# Side-chain requirements of a nanobody designed against a Gemmiger DUF6514 protein

The surface that this nanobody covers on its target, a DUF6514 family protein from Gemmiger, consists mainly of β-strands, with a helix along one side. The strands display aliphatic side chains and a tryptophan among charged and polar neighbours.

The target sequence is: MSIFSCTYRITIQKKQVKIVYIYRAVRQELSTPETGPYATFGILALRLEAGQWQKVCLIADVSTSRSFAADLADRCTAGQLDPRQLNDVIEDALAF

The starting nanobody sequence is: DVQLVESGGGLVQAGGSLRLSCAASGFTFSDYYMYWGRQAPGKGREWVSGITPGRGATAYASSVKGRFTISRDNAKNTLYLQMNNLKPEDTALYYCARLNEEDEDNFSSYWGQGTQVTVSS

This is the structural model for those sequences.
């Protein structure tokens, strides 16, 4: 079982500027007392600000399958998902 | 050495079309998120469109969605931007970019030199 949490806060901008996000699957090396060290794949949200990509949110343990995590991240990018919804989207994708 | 070389810019009338190309070398092209940015005079650089690795998903800035199409040909190490129904506000220097993902805490980009697109009314 994986508990997902965003590790970064998102500042809501009230100007009419469109905010652009991309989502990338990232390899993570994690460890718990129960499992010891293991490799997994998380999903990282990046936001473009002033020509630079800023790390906005990381869900560190989504799936040990690279293809699952990458495909989900690609769908989030294509749909321009709001990072505040990332945790729910991941939980829904992992259900069934 | 990483190199990104844009081409295909030019002068075009409003409503016209252009196809930009970006020839990539010095890295495994298919492994990287690639995107186009643009910079109009007196404005900051803005993201236009991106495409994920492989045959990847695409995304577009709202100002160009439905008019521009990003694609990649991994066999030719080339990124494309098809621009249709061009408007004077599309006038800008267009840049090809590769997202650097080698450092989990640093997401810089390599940028090309840019190709000028000028849309006259």
């Amino acid at each position: 079982m994986s508990i997902f949490s965003c590790t970064y806060r998102i500042t809501i901008q009230k100007k009419q500027v469109k905010i652009v996000y991309i989502y990338r699957a990232v390899r993570q090396e994690l460890s718990t007392p129960e499992t010891g060290p293991y490799a997994t794949f998380g999903i990282l949200a990046l936001r473009l600000e002033a020509g630079q990509w800023q790390k906005v949110c990381l869900i560190a343990d989504v799936s040990t399958s690279r293809s699952f995590a990458a495909d989900l991240a690609d769908r989030c990018t294509a749909g321009q998902l709001d990072p505040r919804q990332l945790n729910d989207v991941i939980e829904d994708a992992l259900a069934f | 050495d990483v190199q990104l070389v844009e081409s295909g810019g030019g002068l075009v009338q409003a409503g016209g079309s252009l196809r930009l190309s970006c020839a990539a070398s010095g890295f495994t092209f298919s492994d990287y998120y690639m995107y186009w940015g643009r910079q109009a005079p007196g404005k900051g650089r803005e993201w236009v469109s991106g495409i994920t690795p492989g045959r990847g998903a695409t995304a577009y800035a709202s100002s160009v969605k439905g008019r521009f199409t990003i694609s990649r040909d991994n066999a030719k190490n080339t990124l494309y931007l098809q621009m249709n129904n061009l408007k004077p506000e599309d006038t800008a220097l267009y840049y090809c970019a590769r997202l650097n993902e080698e450092d989990e805490d640093n997401f810089s980009s390599y940028w090309g030199q840019g190709t000028q697109v000028t849309v006259s009314s």

Residues are numbered sequentially along each chain, without an antibody numbering scheme. All structures and binding outcomes here are computed predictions, and none has been tested by experiment.

In the starting model, the binder's Tyr35, Trp47 and Leu99 gather around target Trp53, while its Tyr33 and Phe107 rest on aliphatic strand residues. Binder Pro53 and Glu101 meet target Arg24, and CDR2 also reaches the helix. Each mutant is built on, and compared with, the best design so far, called the working design.

## 1. Lysine at 53 and asparagine at 103

With lysine in place of Pro53 and asparagine in place of Asp103, affinity is estimated to be lower than that of the working design. Pro53, in CDR2, lies against target Arg24, whereas Asp103, in CDR3, has no stable partner. The mutant cannot be placed reliably. Repulsion between lysine and arginine is plausible, but the effects of the two swaps cannot be separated.

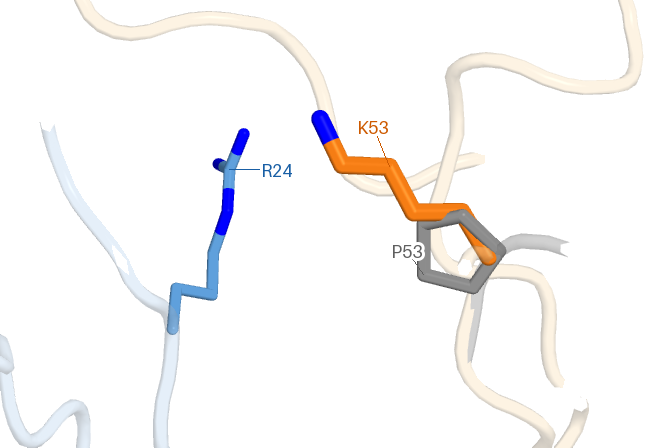
Lysine in place of Pro53 beside target Arg24, with the old side chain gray, the new one orange and the target's residues blue. Dashes in these pictures mark polar contacts in a single prediction; the text goes by what most predictions agree on, which may be fewer bonds.

## 2. Tryptophan at 35 and asparagine at 104

Tryptophan in place of Tyr35, with asparagine in place of Glu104, weakens predicted binding. Tyr35, in CDR1, packs against target Trp53 and hydrogen-bonds to it, while Glu104, in CDR3, only grazes target Lys55. No dependable complex emerges. The bulkier ring, the missing hydroxyl or the lost negative charge could each contribute.

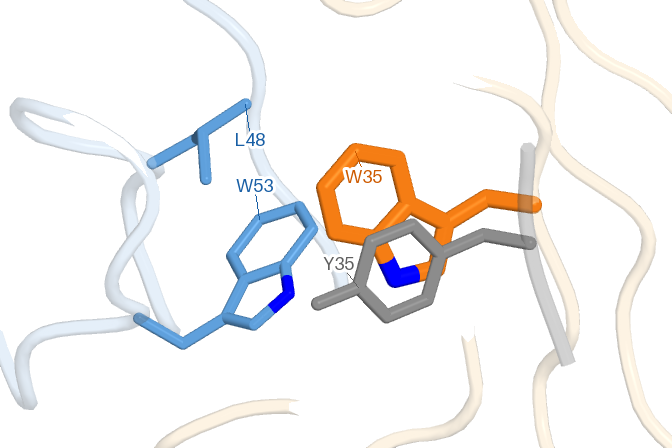
Tryptophan in place of Tyr35, with target Leu48 and Trp53.

## 3. Tryptophan at 33 and tyrosine at 109

In silico, tryptophan in place of Tyr33 and tyrosine in place of Ser109 should lower affinity sharply. Tyr33, in CDR1, rests on target Ile22, and Ser109, in CDR3, brushes target Trp53. Both swaps add bulk, so crowding is possible, although the mutant's position is too uncertain to show it.

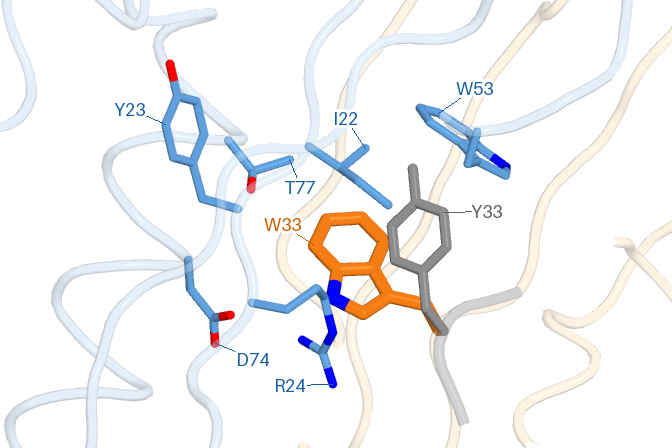
Tryptophan in place of Tyr33, overlaid on the earlier design's pose, with target Ile22, Arg24, Trp53 and Asp74.

## 4. Glutamine at 107

For glutamine in place of Phe107, the prediction is that binding worsens. This CDR3 phenylalanine covers target Leu44, Leu46 and Lys55, and without it the model settles on no clear arrangement. A polar amide is probably a poor substitute for a broad ring on this largely hydrophobic patch.

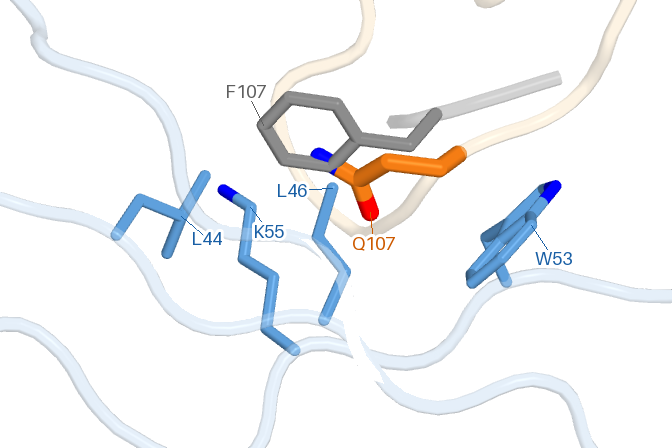
Glutamine in place of Phe107, with target Leu44, Leu46, Trp53 and Lys55.

## 5. Aspartate at 107

The binder carries aspartate in place of Phe107; computed affinity decreases. Again, no trustworthy contacts replace those of the ring. Although target Lys55 offers a positive charge, a short carboxylate is unlikely to cover the neighbouring leucines and is costly to withdraw from water.

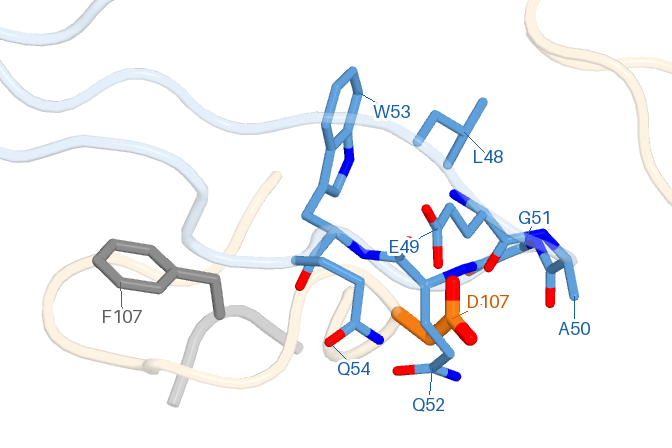
Aspartate in place of Phe107, overlaid on the earlier design's pose, with target residues Leu48 through Gln54.

## 6. Isoleucine at 35

With isoleucine in place of Tyr35, affinity is estimated to be far below that of the working design. Isoleucine is hydrophobic but lacks tyrosine's flat ring and hydroxyl, and the mutant has no well-defined pose. Hydrophobicity alone appears insufficient beside target Trp53.

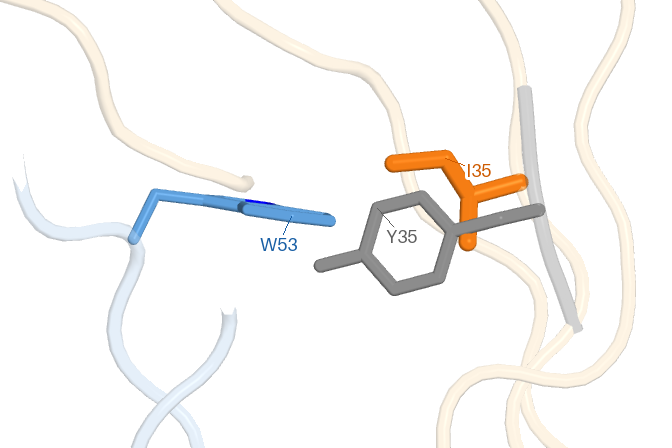
Isoleucine in place of Tyr35, with target Trp53.

## 7. Phenylalanine at 52 and serine at 53

Phenylalanine in place of Thr52, with serine in place of Pro53, greatly weakens modelled binding. The original CDR2 residues touch target Asp74 and Arg24, respectively; where their replacements sit is uncertain. A large ring may crowd the helix, and removing proline may loosen the loop.

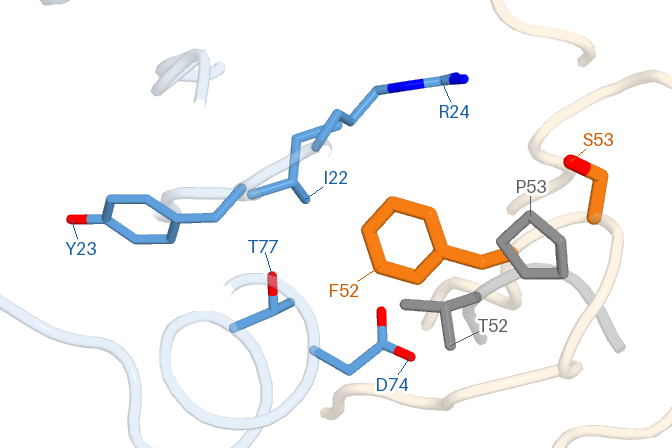
Phenylalanine in place of Thr52 and serine in place of Pro53, with target Ile22, Arg24, Asp74 and Thr77.

## 8. Glutamate at 53

In silico, glutamate in place of Pro53 should leave affinity about the same. Packing against target Arg24 gives way to a salt bridge. Binder Thr52 gains a hydrogen bond to target Asp74, and binder Phe107 a backbone hydrogen bond to target Trp53, which loses its contact with binder Trp47. Gains and losses may cancel, and the swap is not kept.

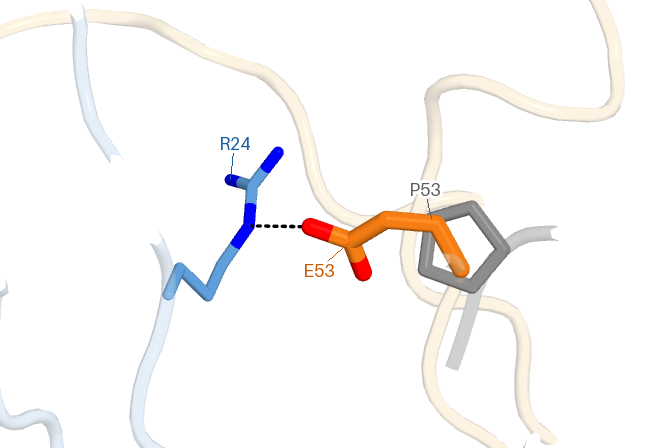
Glutamate in place of Pro53, with target Arg24.

## 9. Glutamate at 53 and aspartate at 100

For glutamate in place of Pro53 together with aspartate in place of Asn100, predicted binding holds. Glu53 again pairs with target Arg24, while CDR3 position 100 has no lasting contact before or after. Binder Glu46 gains a salt bridge to target Lys18, and binder Ser109 a hydrogen bond to target Trp53, but the binder's Trp47, Thr52 and Glu101 each lose packing. The exchange seems even, and neither swap is retained.

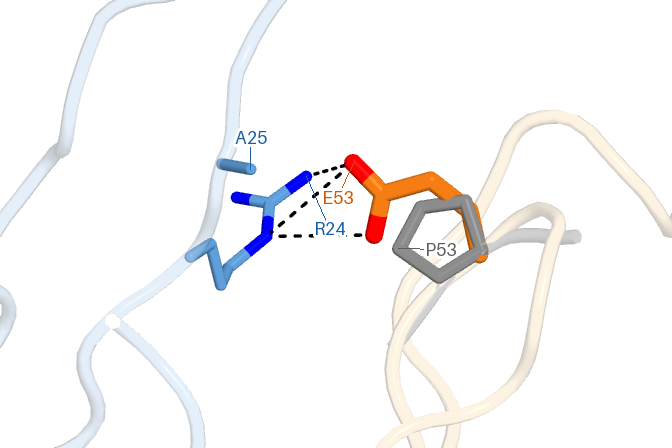
Glutamate in place of Pro53, with the old binder overlaid on the new pose, near target Arg24 and Ala25.

## 10. Leucine at 29 and phenylalanine at 52

The binder carries leucine in place of Phe29 and phenylalanine in place of Thr52; computed affinity falls steeply. Phe29, in CDR1, makes no steady contact, whereas Thr52 adjoins target Asp74. The mutant finds no convincing placement. A second large loss involving Phe52 suggests limited room beside the helix, although neither mutant isolates that swap.

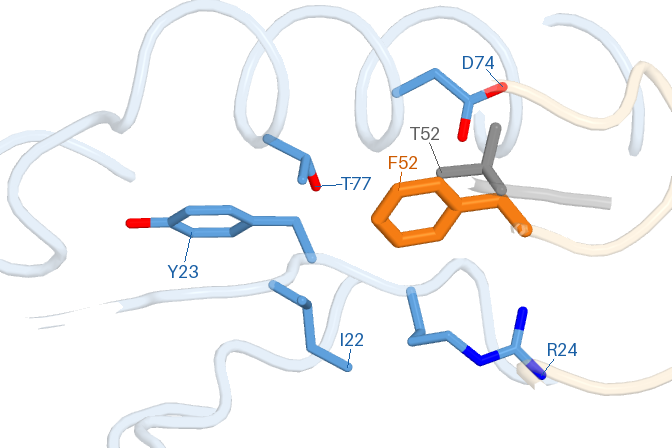
Phenylalanine in place of Thr52, with target Ile22, Arg24, Asp74 and Thr77.

## 11. Lysine at 57

With lysine in place of Ala57, affinity is estimated to be close to that of the working design. This CDR2 position keeps its contact with target Asp74 and adds a salt bridge to target Asp71. The attraction may only repay the cost of desolvating and ordering a flexible lysine. The starting sequence remains the working design.

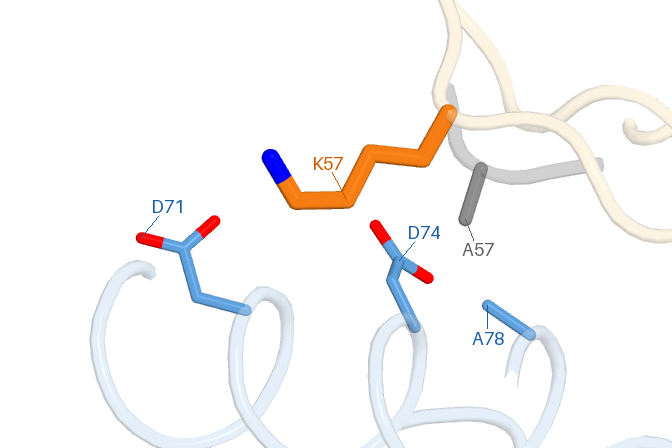
Lysine in place of Ala57, with target Asp71, Asp74 and Ala78.

## 12. Valine at 101

Valine in place of Glu101 strengthens predicted binding, and this mutant becomes the working design. The CDR3 residue gives up its salt bridge to target Arg24 but still packs against it. Elsewhere, the binder's Arg55 pairs with target Asp71, its Ser62 hydrogen-bonds to target Lys18, and its Glu104 reaches target Leu58. Binder Trp47 and Phe107 lose touch with target Trp53 and Leu44, respectively. A compact nonpolar residue may suit arginine's aliphatic stem, though the benefit could also come from the wider rearrangement.

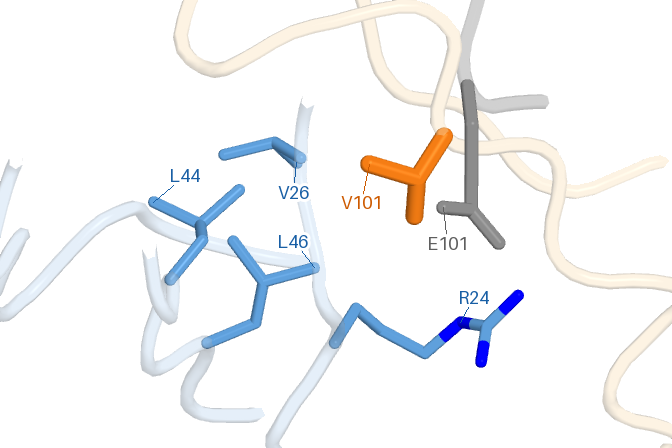
Valine in place of Glu101, with target Arg24, Val26, Leu44 and Leu46.

## 13. Tryptophan at 35

In silico, tryptophan in place of Tyr35, now on its own, should lower affinity greatly. The tyrosine's hydrogen bond and packing with target Trp53 have no reliable counterpart, since the mutant's pose is unresolved. In this sequence background, the larger ring seems hard to accommodate.

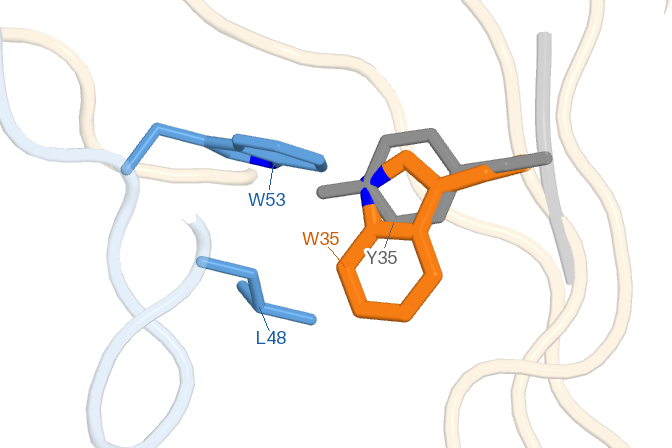
Tryptophan in place of Tyr35, with target Leu48 and Trp53.

## 14. Valine at 29 and asparagine at 103

For valine in place of Phe29 and asparagine in place of Asp103, predicted binding improves, and both swaps are carried forward. Position 29 still has no steady target contact. Asp103 skims target Val26 and Leu44, and Asn103 only the latter, while binder Leu99 gains packing against target Leu46. These small differences do not clearly explain the gain, and neither swap can be credited alone.

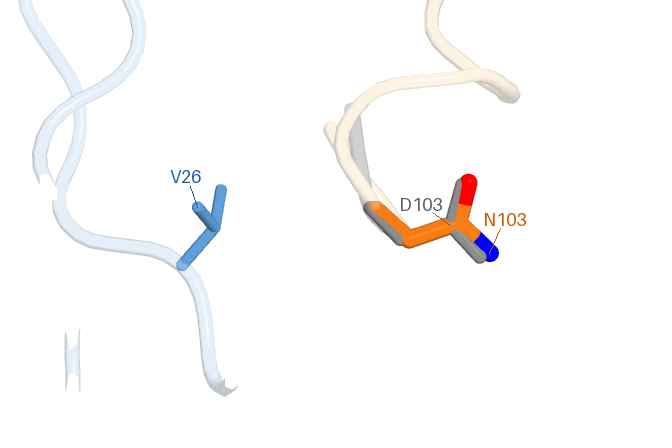
Asparagine in place of Asp103, with target Val26.

## 15. Leucine at 107

The binder carries leucine in place of Phe107; computed affinity drops sharply. Leucine touches the same target residues, Leu46, Trp53, Gln54 and Lys55, although binder Leu99 loses its contact with target Leu46. The contacts hardly account for so large a loss. The aromatic ring may fill this patch more closely than a branched chain does.

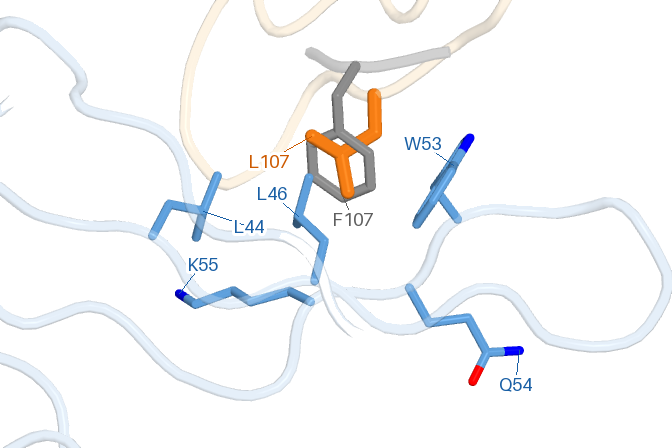
Leucine in place of Phe107, with target Leu44, Leu46, Trp53, Gln54 and Lys55.

## 16. Proline at 52

With proline in place of Thr52, affinity is estimated to be higher, and the swap joins the working design. Proline keeps the contact with target Asp74 but leaves target Thr77, which binder Ala59 now meets. Binder Tyr33 gains packing against target Arg24, binder Trp47 trades target Leu48 for Ile22, and binder Leu99 parts from target Leu46. Proline's compact ring restricts the backbone and may hold CDR2 in a shape suited to the helix.

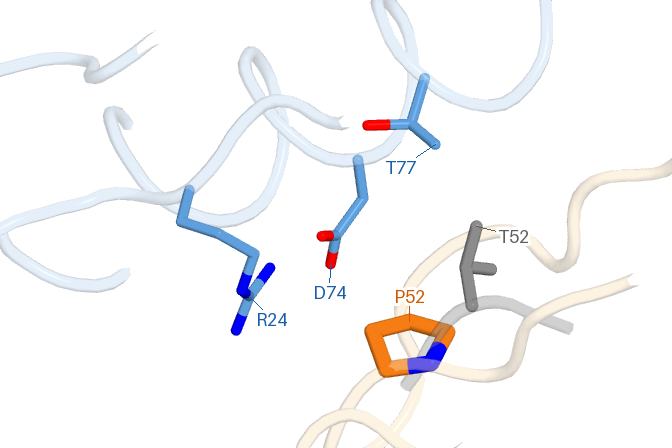
Proline in place of Thr52, with target Arg24, Asp74 and Thr77.

## 17. Glutamine at 33 and valine at 107

Glutamine in place of Tyr33, with valine in place of Phe107, severely weakens modelled binding. Gln33 retains target Arg24 but loses Ile22, and Val107 retains target Leu46 and Trp53 but loses Gln54 and Lys55. Binder Pro53 picks up a contact with target Arg24. Reduced coverage of the strands is a likely cause, though each swap's share is unknown.

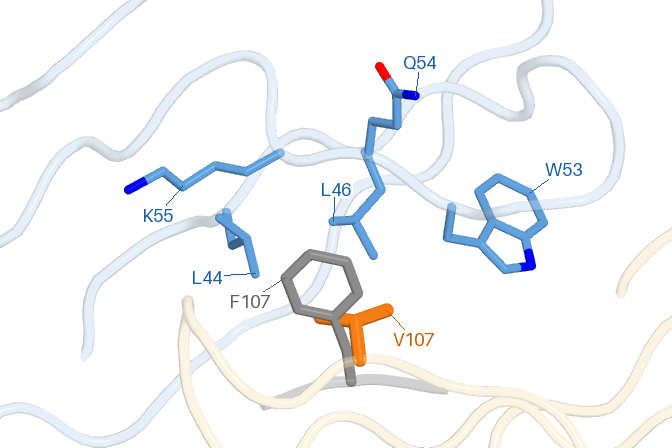
Valine in place of Phe107, with target Leu44, Leu46, Trp53, Gln54 and Lys55.

## 18. Tryptophan at 35

In silico, tryptophan in place of Tyr35 should scarcely alter the affinity of the current working design. Trp35 lacks the hydrogen bond to target Trp53 but packs against both that residue and target Leu48, while binder Trp47 loses target Ile22. The contrast with mutant 13 suggests that the intervening swaps at 29, 52 and 103 let the interface accommodate a larger ring. Tyrosine is retained.

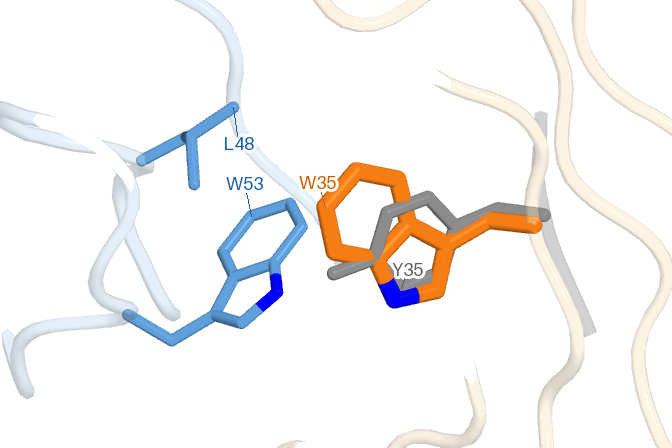
Tryptophan in place of Tyr35, with target Leu48 and Trp53.

## 19. Aspartate at 33

For aspartate in place of Tyr33, predicted binding worsens greatly. Aspartate stays against target Arg24 and forms a salt bridge with it, but no longer covers target Ile22. As with glutamine here, the loss of that hydrophobic contact accompanies a large decline, and the charge pair apparently cannot compensate.

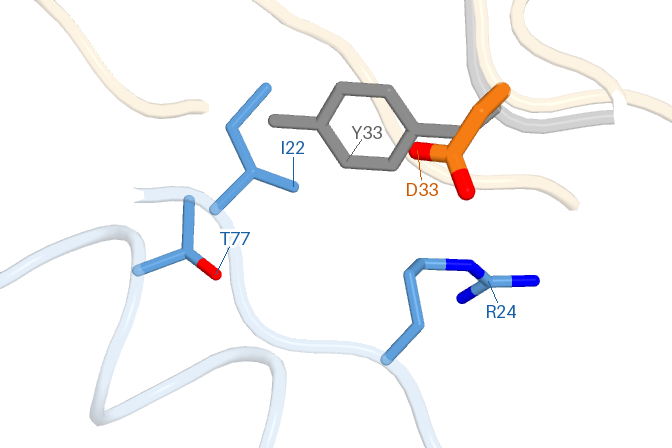
Aspartate in place of Tyr33, with target Ile22, Arg24 and Thr77.

## The final design and what the target asks of a binder

The best design is mutant 16, which carries Val29, Pro52, Val101 and Asn103. It is predicted to bind far better than the starting nanobody, although its interface is modelled with only moderate confidence.

Its sequence is: DVQLVESGGGLVQAGGSLRLSCAASGFTVSDYYMYWGRQAPGKGREWVSGIPPGRGATAYASSVKGRFTISRDNAKNTLYLQMNNLKPEDTALYYCARLNVENEDNFSSYWGQGTQVTVSS

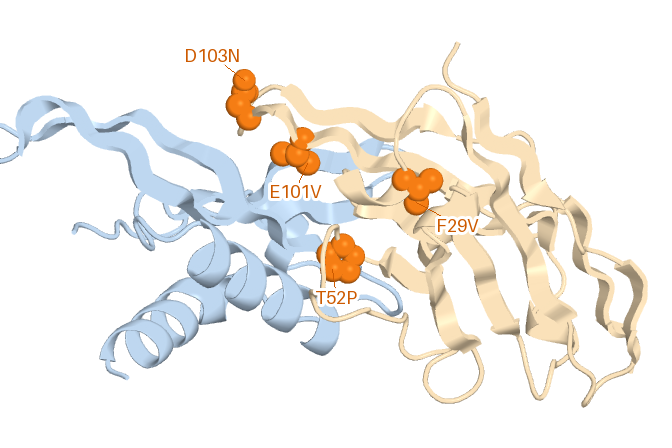
The final complex, with the target pale blue, the binder pale orange and the side chains that differ from the start as orange spheres.

The predictions favor aromatic side chains over the target's strands. Binder Phe107 covers target Leu46, Trp53, Gln54 and Lys55, and no replacement tried matches it. Binder Tyr33 spans target Ile22 and Arg24. Binder Tyr35 packs against and hydrogen-bonds to target Trp53, with tryptophan tolerated only in the final background. In support, the binder's Leu99 and Ser109 also meet target Trp53, its framework Trp47 covers target Val20 and Ile22, and its Glu104 engages target Gln28, Lys55 and Leu58.

Around this core, the models favor compact residues: proline at binder position 52 against the helix, alongside the unchanged Ala59, and valine at 101. Val29 and Asn103 are supported only as a pair. Added salt bridges from binder positions 53 and 57 bring no clear predicted gain. The swaps to avoid are those that replace the rings at 33, 35 or 107 with smaller or polar side chains and, less certainly, those that put a bulky ring at 52 or a positive charge at 53.